Interviewer: The target is a thioredoxin family protein from Bacillota: MEELIMNNPISIVYFSGSTCGACDAIKEKILYIIKDYNEIKFLEINAIENKVLASRNDIFSLPILLLFINGKETLRFGRYFDILEFKNSINRYYNLIYK

The starting antibody Fv, with heavy chain (HC) and light chain (LC) each numbered sequentially, is: VH: EVQLVESGGGLVQPGGSLRLSCAASGFTIRYYYMSWVRQAPGKGLEWVSLIGIDESSKYYADSVKGRFTISRDNSKNTLYLQMNSLRAEDTAVYYCAREVDKLVEKGIGVWGQGTLVTVSS VL: DIQMTQSPSSLSASVGDRVTITCQASQDISDDLNWYQQKPGKAPKLLIYDATKLLTGVPSRFSGSGSGTDFTFTISSLQPEDIATYYCQQDEEPPLTFGQGTKVEIK

This is the structural model for those sequences.
Amino acid sequence: MEELIMNNPISIVYFSGSTCGACDAIKEKILYIIKDYNEIKFLEINAIENKVLASRNDIFSLPILLLFINGKETLRFGRYFDILEFKNSINRYYNLIYK
Amino acid sequence: EVQLVESGGGLVQPGGSLRLSCAASGFTIRYYYMSWVRQAPGKGLEWVSLIGIDESSKYYADSVKGRFTISRDNSKNTLYLQMNSLRAEDTAVYYCAREVDKLVEKGIGVWGQGTLVTVSS
Amino acid sequence: DIQMTQSPSSLSASVGDRVTITCQASQDISDDLNWYQQKPGKAPKLLIYDATKLLTGVPSRFSGSGSGTDFTFTISSLQPEDIATYYCQQDEEPPLTFGQGTKVEIK
Repeated sequence: MEELIMNNPISIVYFSGSTCGACDAIKEKILYIIKDYNEIKFLEINAIENKVLASRNDIFSLPILLLFINGKETLRFGRYFDILEFKNSINRYYNLIYK
Repeated sequence: EVQLVESGGGLVQPGGSLRLSCAASGFTIRYYYMSWVRQAPGKGLEWVSLIGIDESSKYYADSVKGRFTISRDNSKNTLYLQMNSLRAEDTAVYYCAREVDKLVEKGIGVWGQGTLVTVSS
Repeated sequence: DIQMTQSPSSLSASVGDRVTITCQASQDISDDLNWYQQKPGKAPKLLIYDATKLLTGVPSRFSGSGSGTDFTFTISSLQPEDIATYYCQQDEEPPLTFGQGTKVEIK
């Protein structure tokens, strides 16, 4: 997790778990959106198997998407995911960094 | 010990305003979905509003949109409901609730004791 | 908005009876359904989350089943302390709508 965040200008960390029925569907939406942004790195972490790491990042429900910009958590999205807001945010930061 | 304590209810005239507070202890409110749920006397539960973990996720029942505003102050660990243009049908007990925590196996589904709002001339 | 239709609105049963309450969603909500118990003058209490998962400390006579649009809550053997109003709630998407409630009484 930390290596990905520190080595890439834009990283997404997606916390999921085997107890989360909606996590796969939401993950598919995220991957579909970011497929056009080849510099964005994506890491999925199983929060049920990594409870200490989840706790350190204040993950208390699933799924949680963290957007890191230049090593800093900039946005956090939960289960009631706003697709348009996420897509607009990705586009804005990607253009600021890579255009 | 996880607790939610509501305050700020009372008697108000139609068209008036109230601000409800919900003080949280035993957890950090910033990282949870928080809801307001109300119950009119003798009636069922009605979900009123939800605030998410991101800056823009605020949701409202159609019956309160444009009149009620959910917010939180993370430095005070407190949830708020600003209620404007109150109507007689807003008369209810208002509960603060922490949404189901599917990651943690205990402490899920925390409710406050409720605060009564009466809108009457 | 997802409407939750709960049935029956009330029922009366004897101690030891099996009690069944149903909840129907207006669209597919997967397993994102919760069941609550509310006793008079008290805040609601969560019993079941994700349609079937019983919270720790909830008696095993309570159970939930279903997925998609049709859900069932069951008390296998009704006890006097189970007199309450029971609510389903979907948490698939806001607004996080409740059913109308089912009042359970002892004959």

Designer: All structures and effects here are computed rather than measured, with each effect resting on a model's assessment of the interface.

Interviewer: What does HC L50→M do, in CDR-H2?

Designer: It is predicted to be harmless, with no real gain. Methionine rests against the target's Y80 just as leucine does, so either flexible or branched hydrocarbon seems to serve. The starting design remains the reference, the best so far and the basis for each new mutant.

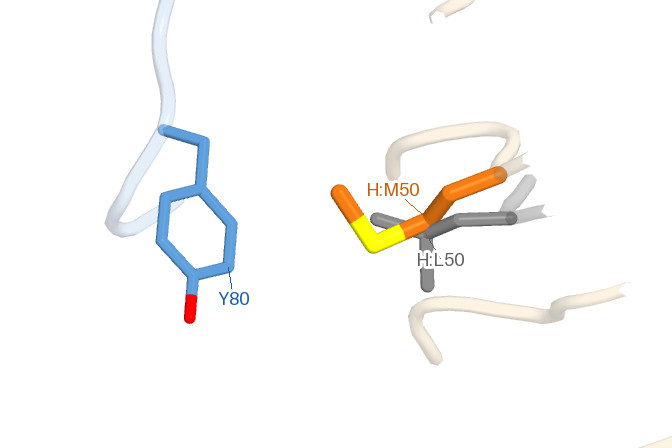
HC L50→M beside target Y80, with the old side chain gray, the new one orange and target residues blue. Throughout, dashed lines are the polar contacts of just the one model drawn; the text counts only contacts that most of the models share.

Interviewer: And HC Y33→F, in CDR-H1?

Designer: The predicted effect is neutral, so the reference stands. Tyrosine lies against target G78 and Y80 and hydrogen-bonds to the backbone of R79 and Y80. Phenylalanine, lacking the hydroxyl, keeps only the Y80 contact. New hydrogen bonds from HC S57 to the target's D82 backbone and from HC E99 to target S61 may compensate.

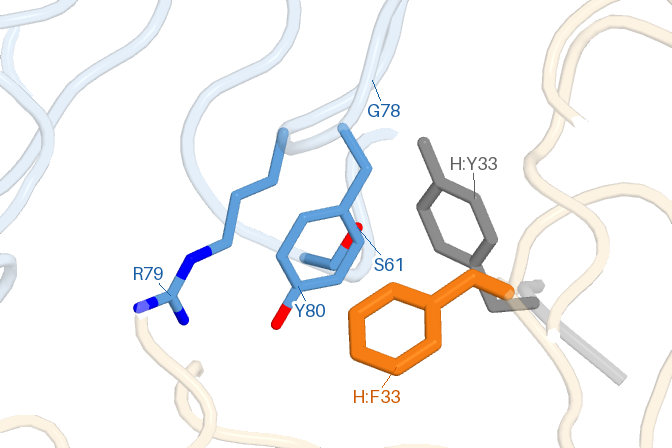
HC Y33→F with target S61, G78, R79 and Y80.

Interviewer: What about pairing HC Y32→F with HC S56→N?

Designer: Together they are predicted to leave binding about the same, and neither is kept. Either ring at HC 32 meets target F60, and asparagine in CDR-H2 takes over serine's hydrogen bond to E85, on a target helix. Each swap preserves the chemistry its contact uses.

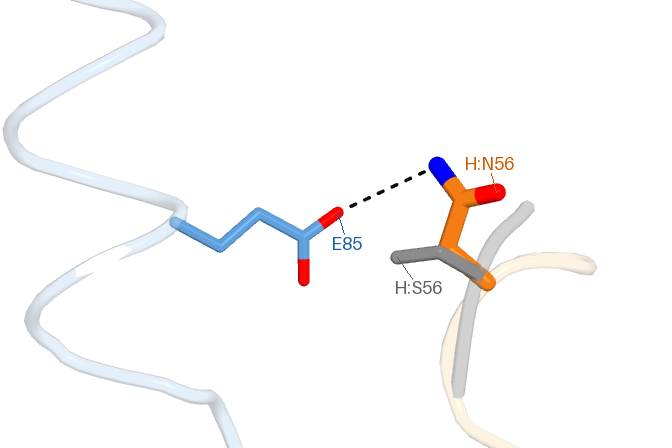
HC S56→N with target E85.

Interviewer: How does LC D91→H fare, in CDR-L3?

Designer: It is predicted to weaken binding greatly, and we keep the aspartate. D91 hydrogen-bonds through its backbone to target Y80, while the mutant cannot be placed reliably on the target. A bulkier side chain without the negative charge may fit poorly near target R79, but that is conjecture.

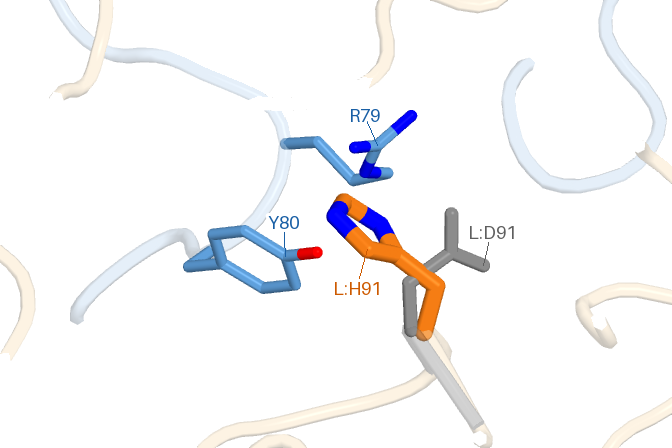
LC D91→H, laid onto the earlier design's pose, with target R79 and Y80.

Interviewer: And LC P94→T, in the same loop?

Designer: The predicted effect is negative, so proline stays. Threonine still touches target Y80, but HC Y33 loses its contact with target G78 and its hydrogen bond to the Y80 backbone. Proline's rigidity may help both chains settle around that target loop.

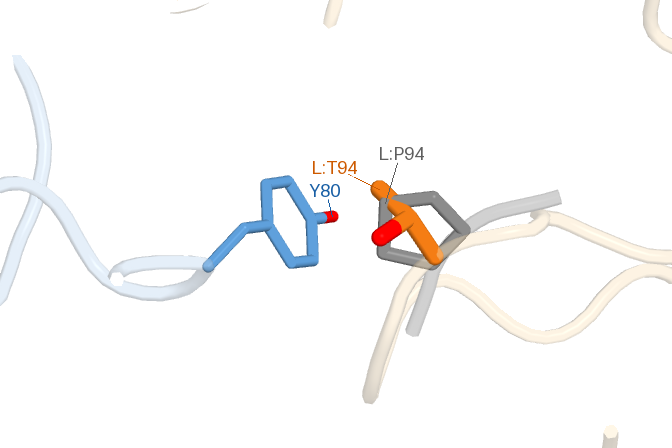
LC P94→T with target Y80.

Interviewer: What happens with HC Y32→F plus HC K106→R, in CDR-H3?

Designer: This pair is predicted to be helpful and becomes the reference. F32 keeps the contact with target F60. Where lysine has no consistent partner, arginine lies against target R79 and hydrogen-bonds to Y80. Their like charges are close, but arginines can stack their flat ends. Meanwhile, HC S56 loses its hydrogen bond to target E85, and HC D54 moves away from that like charge. The new contacts point toward R106, though it is never tested alone.

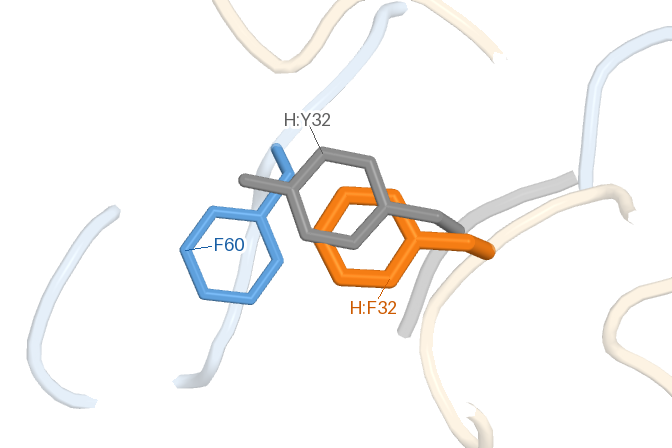
HC Y32→F with target F60.

Interviewer: Staying in CDR-H3, what of HC L103→K?

Designer: It is predicted to be very harmful and is dropped. Leucine nestles among target A47, I59, F60 and L62, whereas lysine only grazes K51, I59 and F60. This hydrophobic patch probably offers nothing to repay burying a charge, particularly with the target's own K51 nearby.

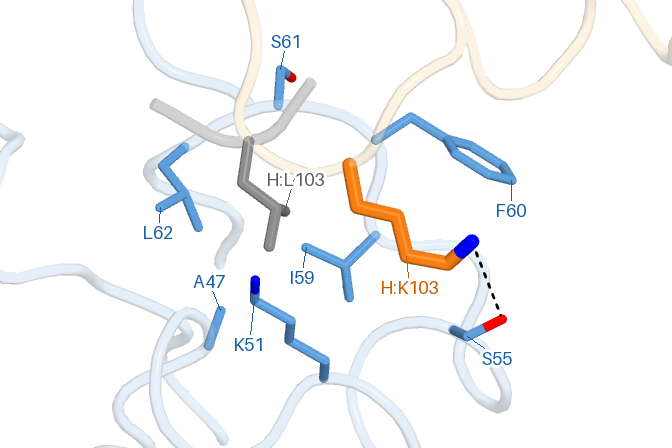
HC L103→K with target A47, K51, I59, F60 and L62.

Interviewer: Suppose we combine HC Y33→W and LC D91→W?

Designer: The predicted effect is strongly negative, and the reference is unchanged. Both original residues engage the target loop around Y80, but the mutant yields no trustworthy arrangement of the complex. The tryptophans may crowd that loop. I can't divide the blame, although the histidine mutant already suggests LC 91 is sensitive.

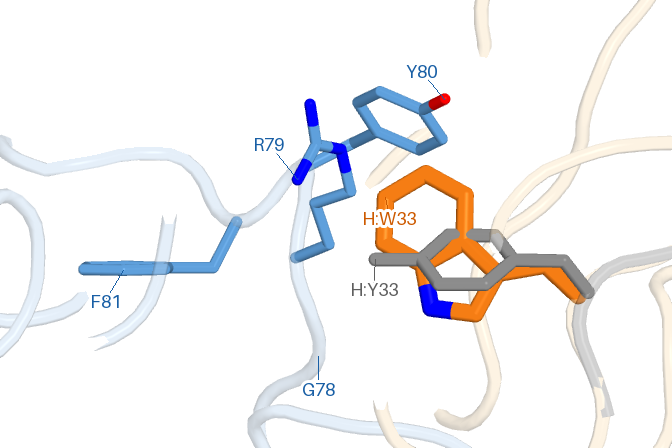
HC Y33→W, laid onto the earlier design's pose, with target G78, R79, Y80 and F81.

Interviewer: How about HC Y33→D?

Designer: That is predicted to strengthen binding, giving a new reference. Aspartate only brushes target G78, R79 and Y80, giving up tyrosine's packing and hydrogen bonds. However, HC S57 now rests against target F81 and D82, and the LC D91 backbone gains a hydrogen bond to R79. A shorter side chain may let its neighbors approach more closely, and its charge may suit R79.

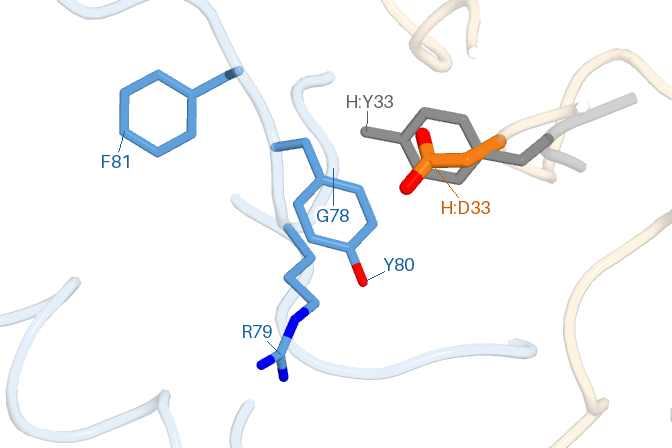
HC Y33→D with target G78, R79, Y80 and F81.

Interviewer: What if HC F32→Y comes with LC D32→Y, in CDR-L1?

Designer: The combination is predicted to be harmful, and neither swap carries forward. HC 32 touches target F60 either way. LC 32 trades a salt bridge with target R79 for contact with A22. Losing the charge pair is the likelier cause, though the swaps are not separated.

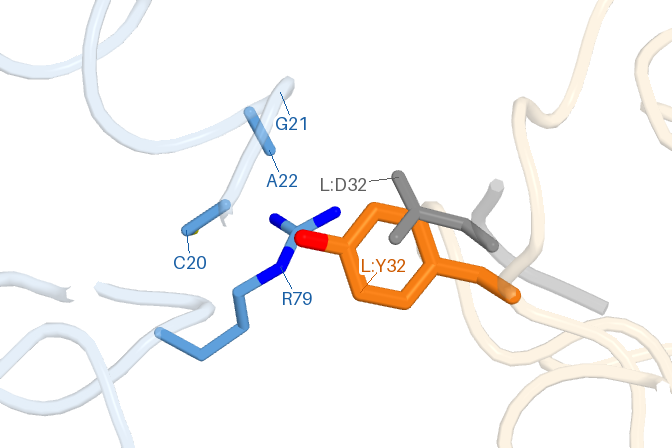
LC D32→Y with target C20, G21, A22 and R79.

Interviewer: And LC D32→W together with LC P94→L?

Designer: They are predicted to weaken binding, so the reference holds. Tryptophan spreads over target G21, A22 and R79 but cannot form aspartate's salt bridge. Leucine keeps proline's contact with target Y80, yet LC L96 loses its own, and HC S57 leaves target D82. Either swap could be responsible.

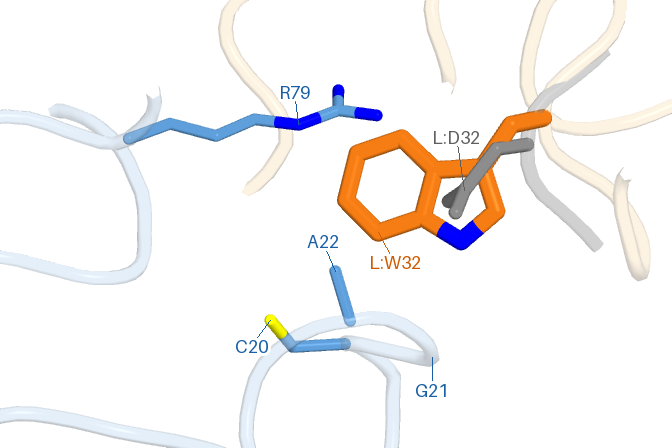
LC D32→W with target C20, G21, A22 and R79.

Interviewer: Back in CDR-H1, what does HC Y31→D do?

Designer: Its predicted effect is large and negative, so tyrosine is retained. The ring lies against target D58, F60 and R76, and the residue hydrogen-bonds to D58. Aspartate keeps only the F60 contact. It is probably too short to span this surface, and its charge is a poor match for D58.

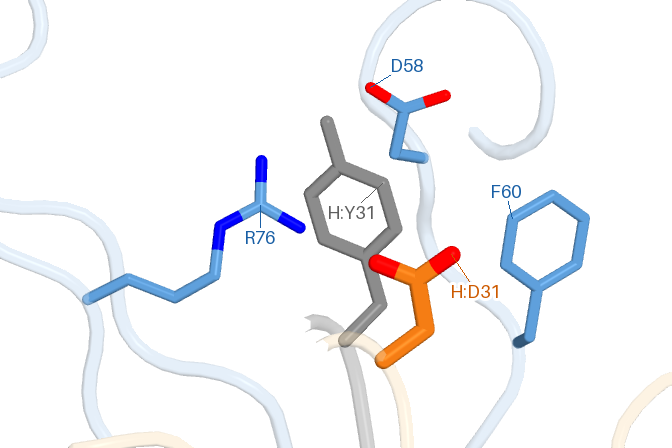
HC Y31→D with target D58, F60 and R76.

Interviewer: What about HC V104→E, in CDR-H3?

Designer: The predicted effect is positive, and this mutant becomes the reference. Valine makes no lasting target contact, while the longer glutamate reaches T19 and I48 in the target's loops. HC R106 also recovers its packing against target R79 and its hydrogen bond to Y80, which had faded. No salt bridge appears for E104, so reach may matter more than charge.

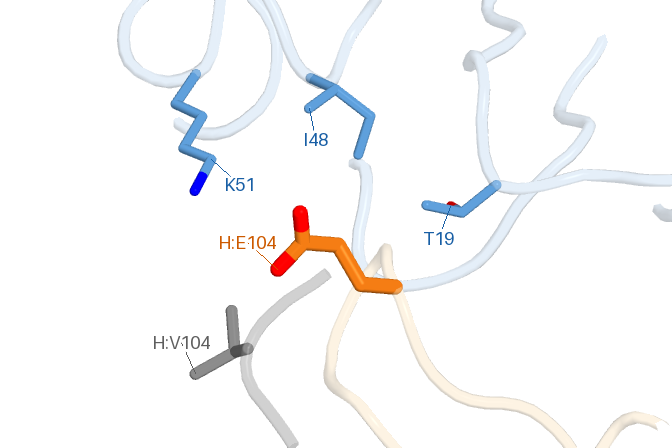
HC V104→E, with the old binder laid onto the new pose, beside target T19, I48 and K51.

Interviewer: And changing that again, HC E104→T?

Designer: Threonine is predicted to be harmful, so glutamate stays. The contacts with target T19 and I48 vanish, as do those of HC R106 with R79 and Y80. A new salt bridge from LC E92 to target R79 does not make up the loss. Like valine, threonine is short and branched, which supports the idea that this position needs reach.

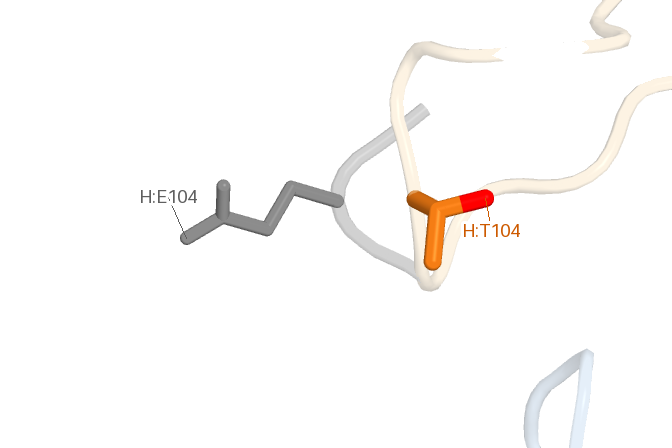
HC E104→T, with the old binder laid onto the new pose and no target residue close enough to draw.

Interviewer: In CDR-H2, how does HC S57→Y turn out?

Designer: It is predicted to weaken binding and is not kept. Serine touches target F81 and D82 and hydrogen-bonds to the D82 backbone. Tyrosine instead covers G78, Y80 and F81 and bonds to the R79 and Y80 backbone. But HC D54 loses its backbone-to-backbone hydrogen bond with target R76 and its contact with F77, and HC S56 leaves E85. The ring seems to displace its own loop.

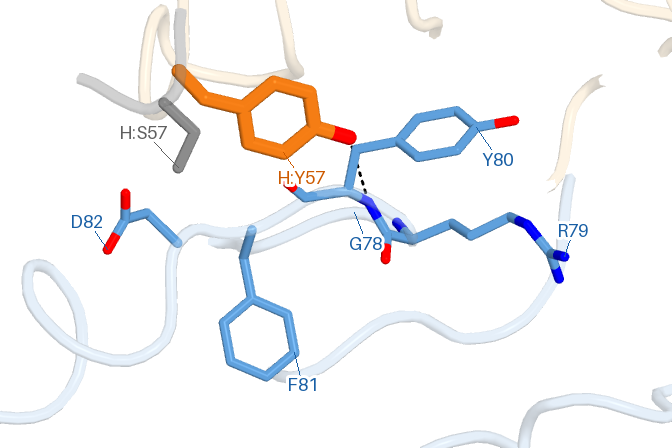
HC S57→Y with target G78, R79, Y80, F81 and D82.

Interviewer: And HC S57→R?

Designer: The predicted effect is sharply negative, so serine remains. Arginine forms salt bridges with target D82 and E85, but gives up the F81 contact and the bond to the D82 backbone. Again HC D54 loses its bond to R76, and HC S56 its contact with E85. Both large replacements suggest that a snug fit of CDR-H2 is worth more than their new side-chain contacts.

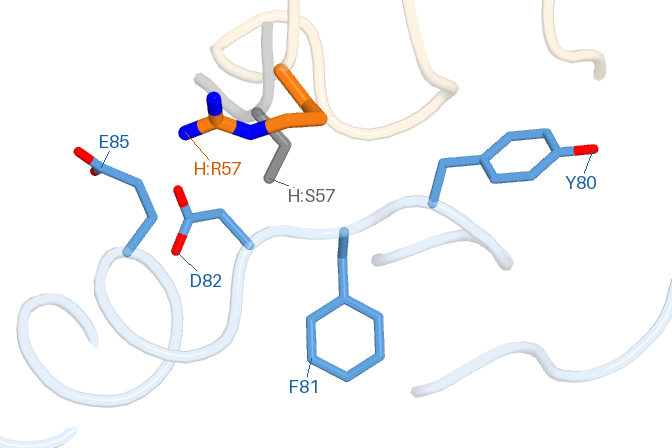
HC S57→R with target Y80, F81, D82 and E85.

Interviewer: What does HC I53→L do in that loop?

Designer: It is predicted to be harmless but no better, leaving the reference in place. Isoleucine touches R76 on a target strand, and leucine extends that contact to F77 and G78. The backbone bond between HC D54 and R76 is lost, so gain and loss may cancel.

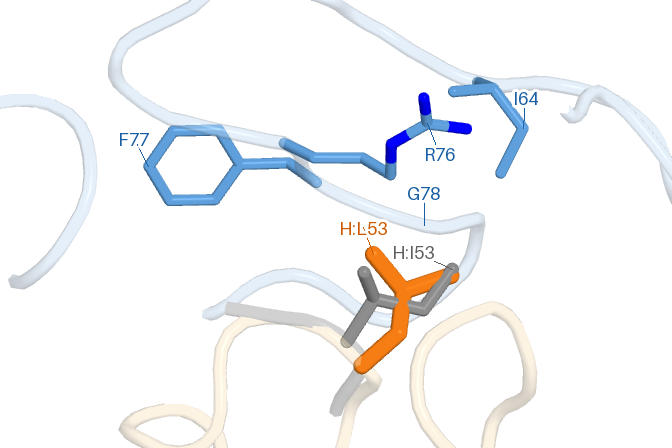
HC I53→L with target I64, R76, F77 and G78.

Interviewer: And HC L103→F?

Designer: This swap is predicted to be harmful, and leucine is kept. By now leucine contacts target A47, I48, I59, F60, S61 and L62. Phenylalanine keeps these and adds A54, on a helix, while HC D33 gains contact with target Y80. Yet HC E99 loses its hydrogen bond to S61, and HC E104 loses I48. The ring matches the patch's hydrophobic character but may be too bulky for the surrounding loop.

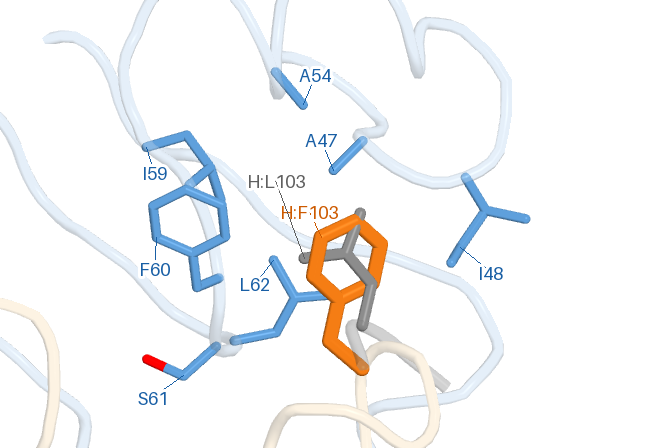
HC L103→F with target A47, I48, A54, I59, F60, S61 and L62.

Interviewer: Which design comes out best overall?

Designer: The one carrying HC Y32→F, Y33→D, V104→E and K106→R, with LC unchanged. It is predicted to bind far better than the start, and its interface is modelled with confidence.

Its sequence is: VH: EVQLVESGGGLVQPGGSLRLSCAASGFTIRYFDMSWVRQAPGKGLEWVSLIGIDESSKYYADSVKGRFTISRDNSKNTLYLQMNSLRAEDTAVYYCAREVDKLEERGIGVWGQGTLVTVSS VL: DIQMTQSPSSLSASVGDRVTITCQASQDISDDLNWYQQKPGKAPKLLIYDATKLLTGVPSRFSGSGSGTDFTFTISSLQPEDIATYYCQQDEEPPLTFGQGTKVEIK

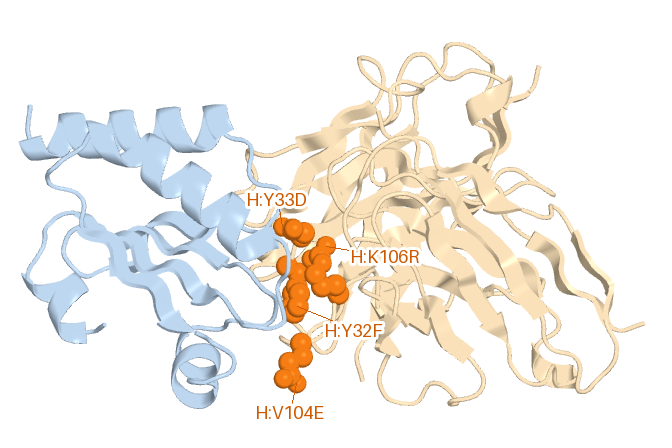
The final complex, with the target pale blue, the binder pale orange and side chains that differ from the start as orange spheres.

Interviewer: So what does this target want from a binder?

Designer: The predictions favor a medium-sized aliphatic side chain, HC L103, in the target's hydrophobic patch around I59, F60 and L62. Beside it, they favor the reach of HC E104 toward T19 and I48. Target F60 also meets the rings of HC F32 and Y31, with that tyrosine spanning D58 and R76.

The other main anchor is the target loop around R79 and Y80. HC L50, Y59 and R106 and LC P94 and L96 surround Y80, LC D32 pairs with the charge of R79, and the LC D91 backbone bonds to both. Here the predictions favor short side chains: aspartate at HC 33 and LC 91, and serine at HC 57.

They disfavor lysine or phenylalanine at HC 103, aspartate at HC 31, short branched residues at HC 104, bulk at HC 57 or LC 91, and replacing LC P94. Mutants that give up the LC D32 salt bridge also fare worse, though always alongside another swap. Above all, avoid buying new contacts for one side chain at the expense of those its neighbors already make.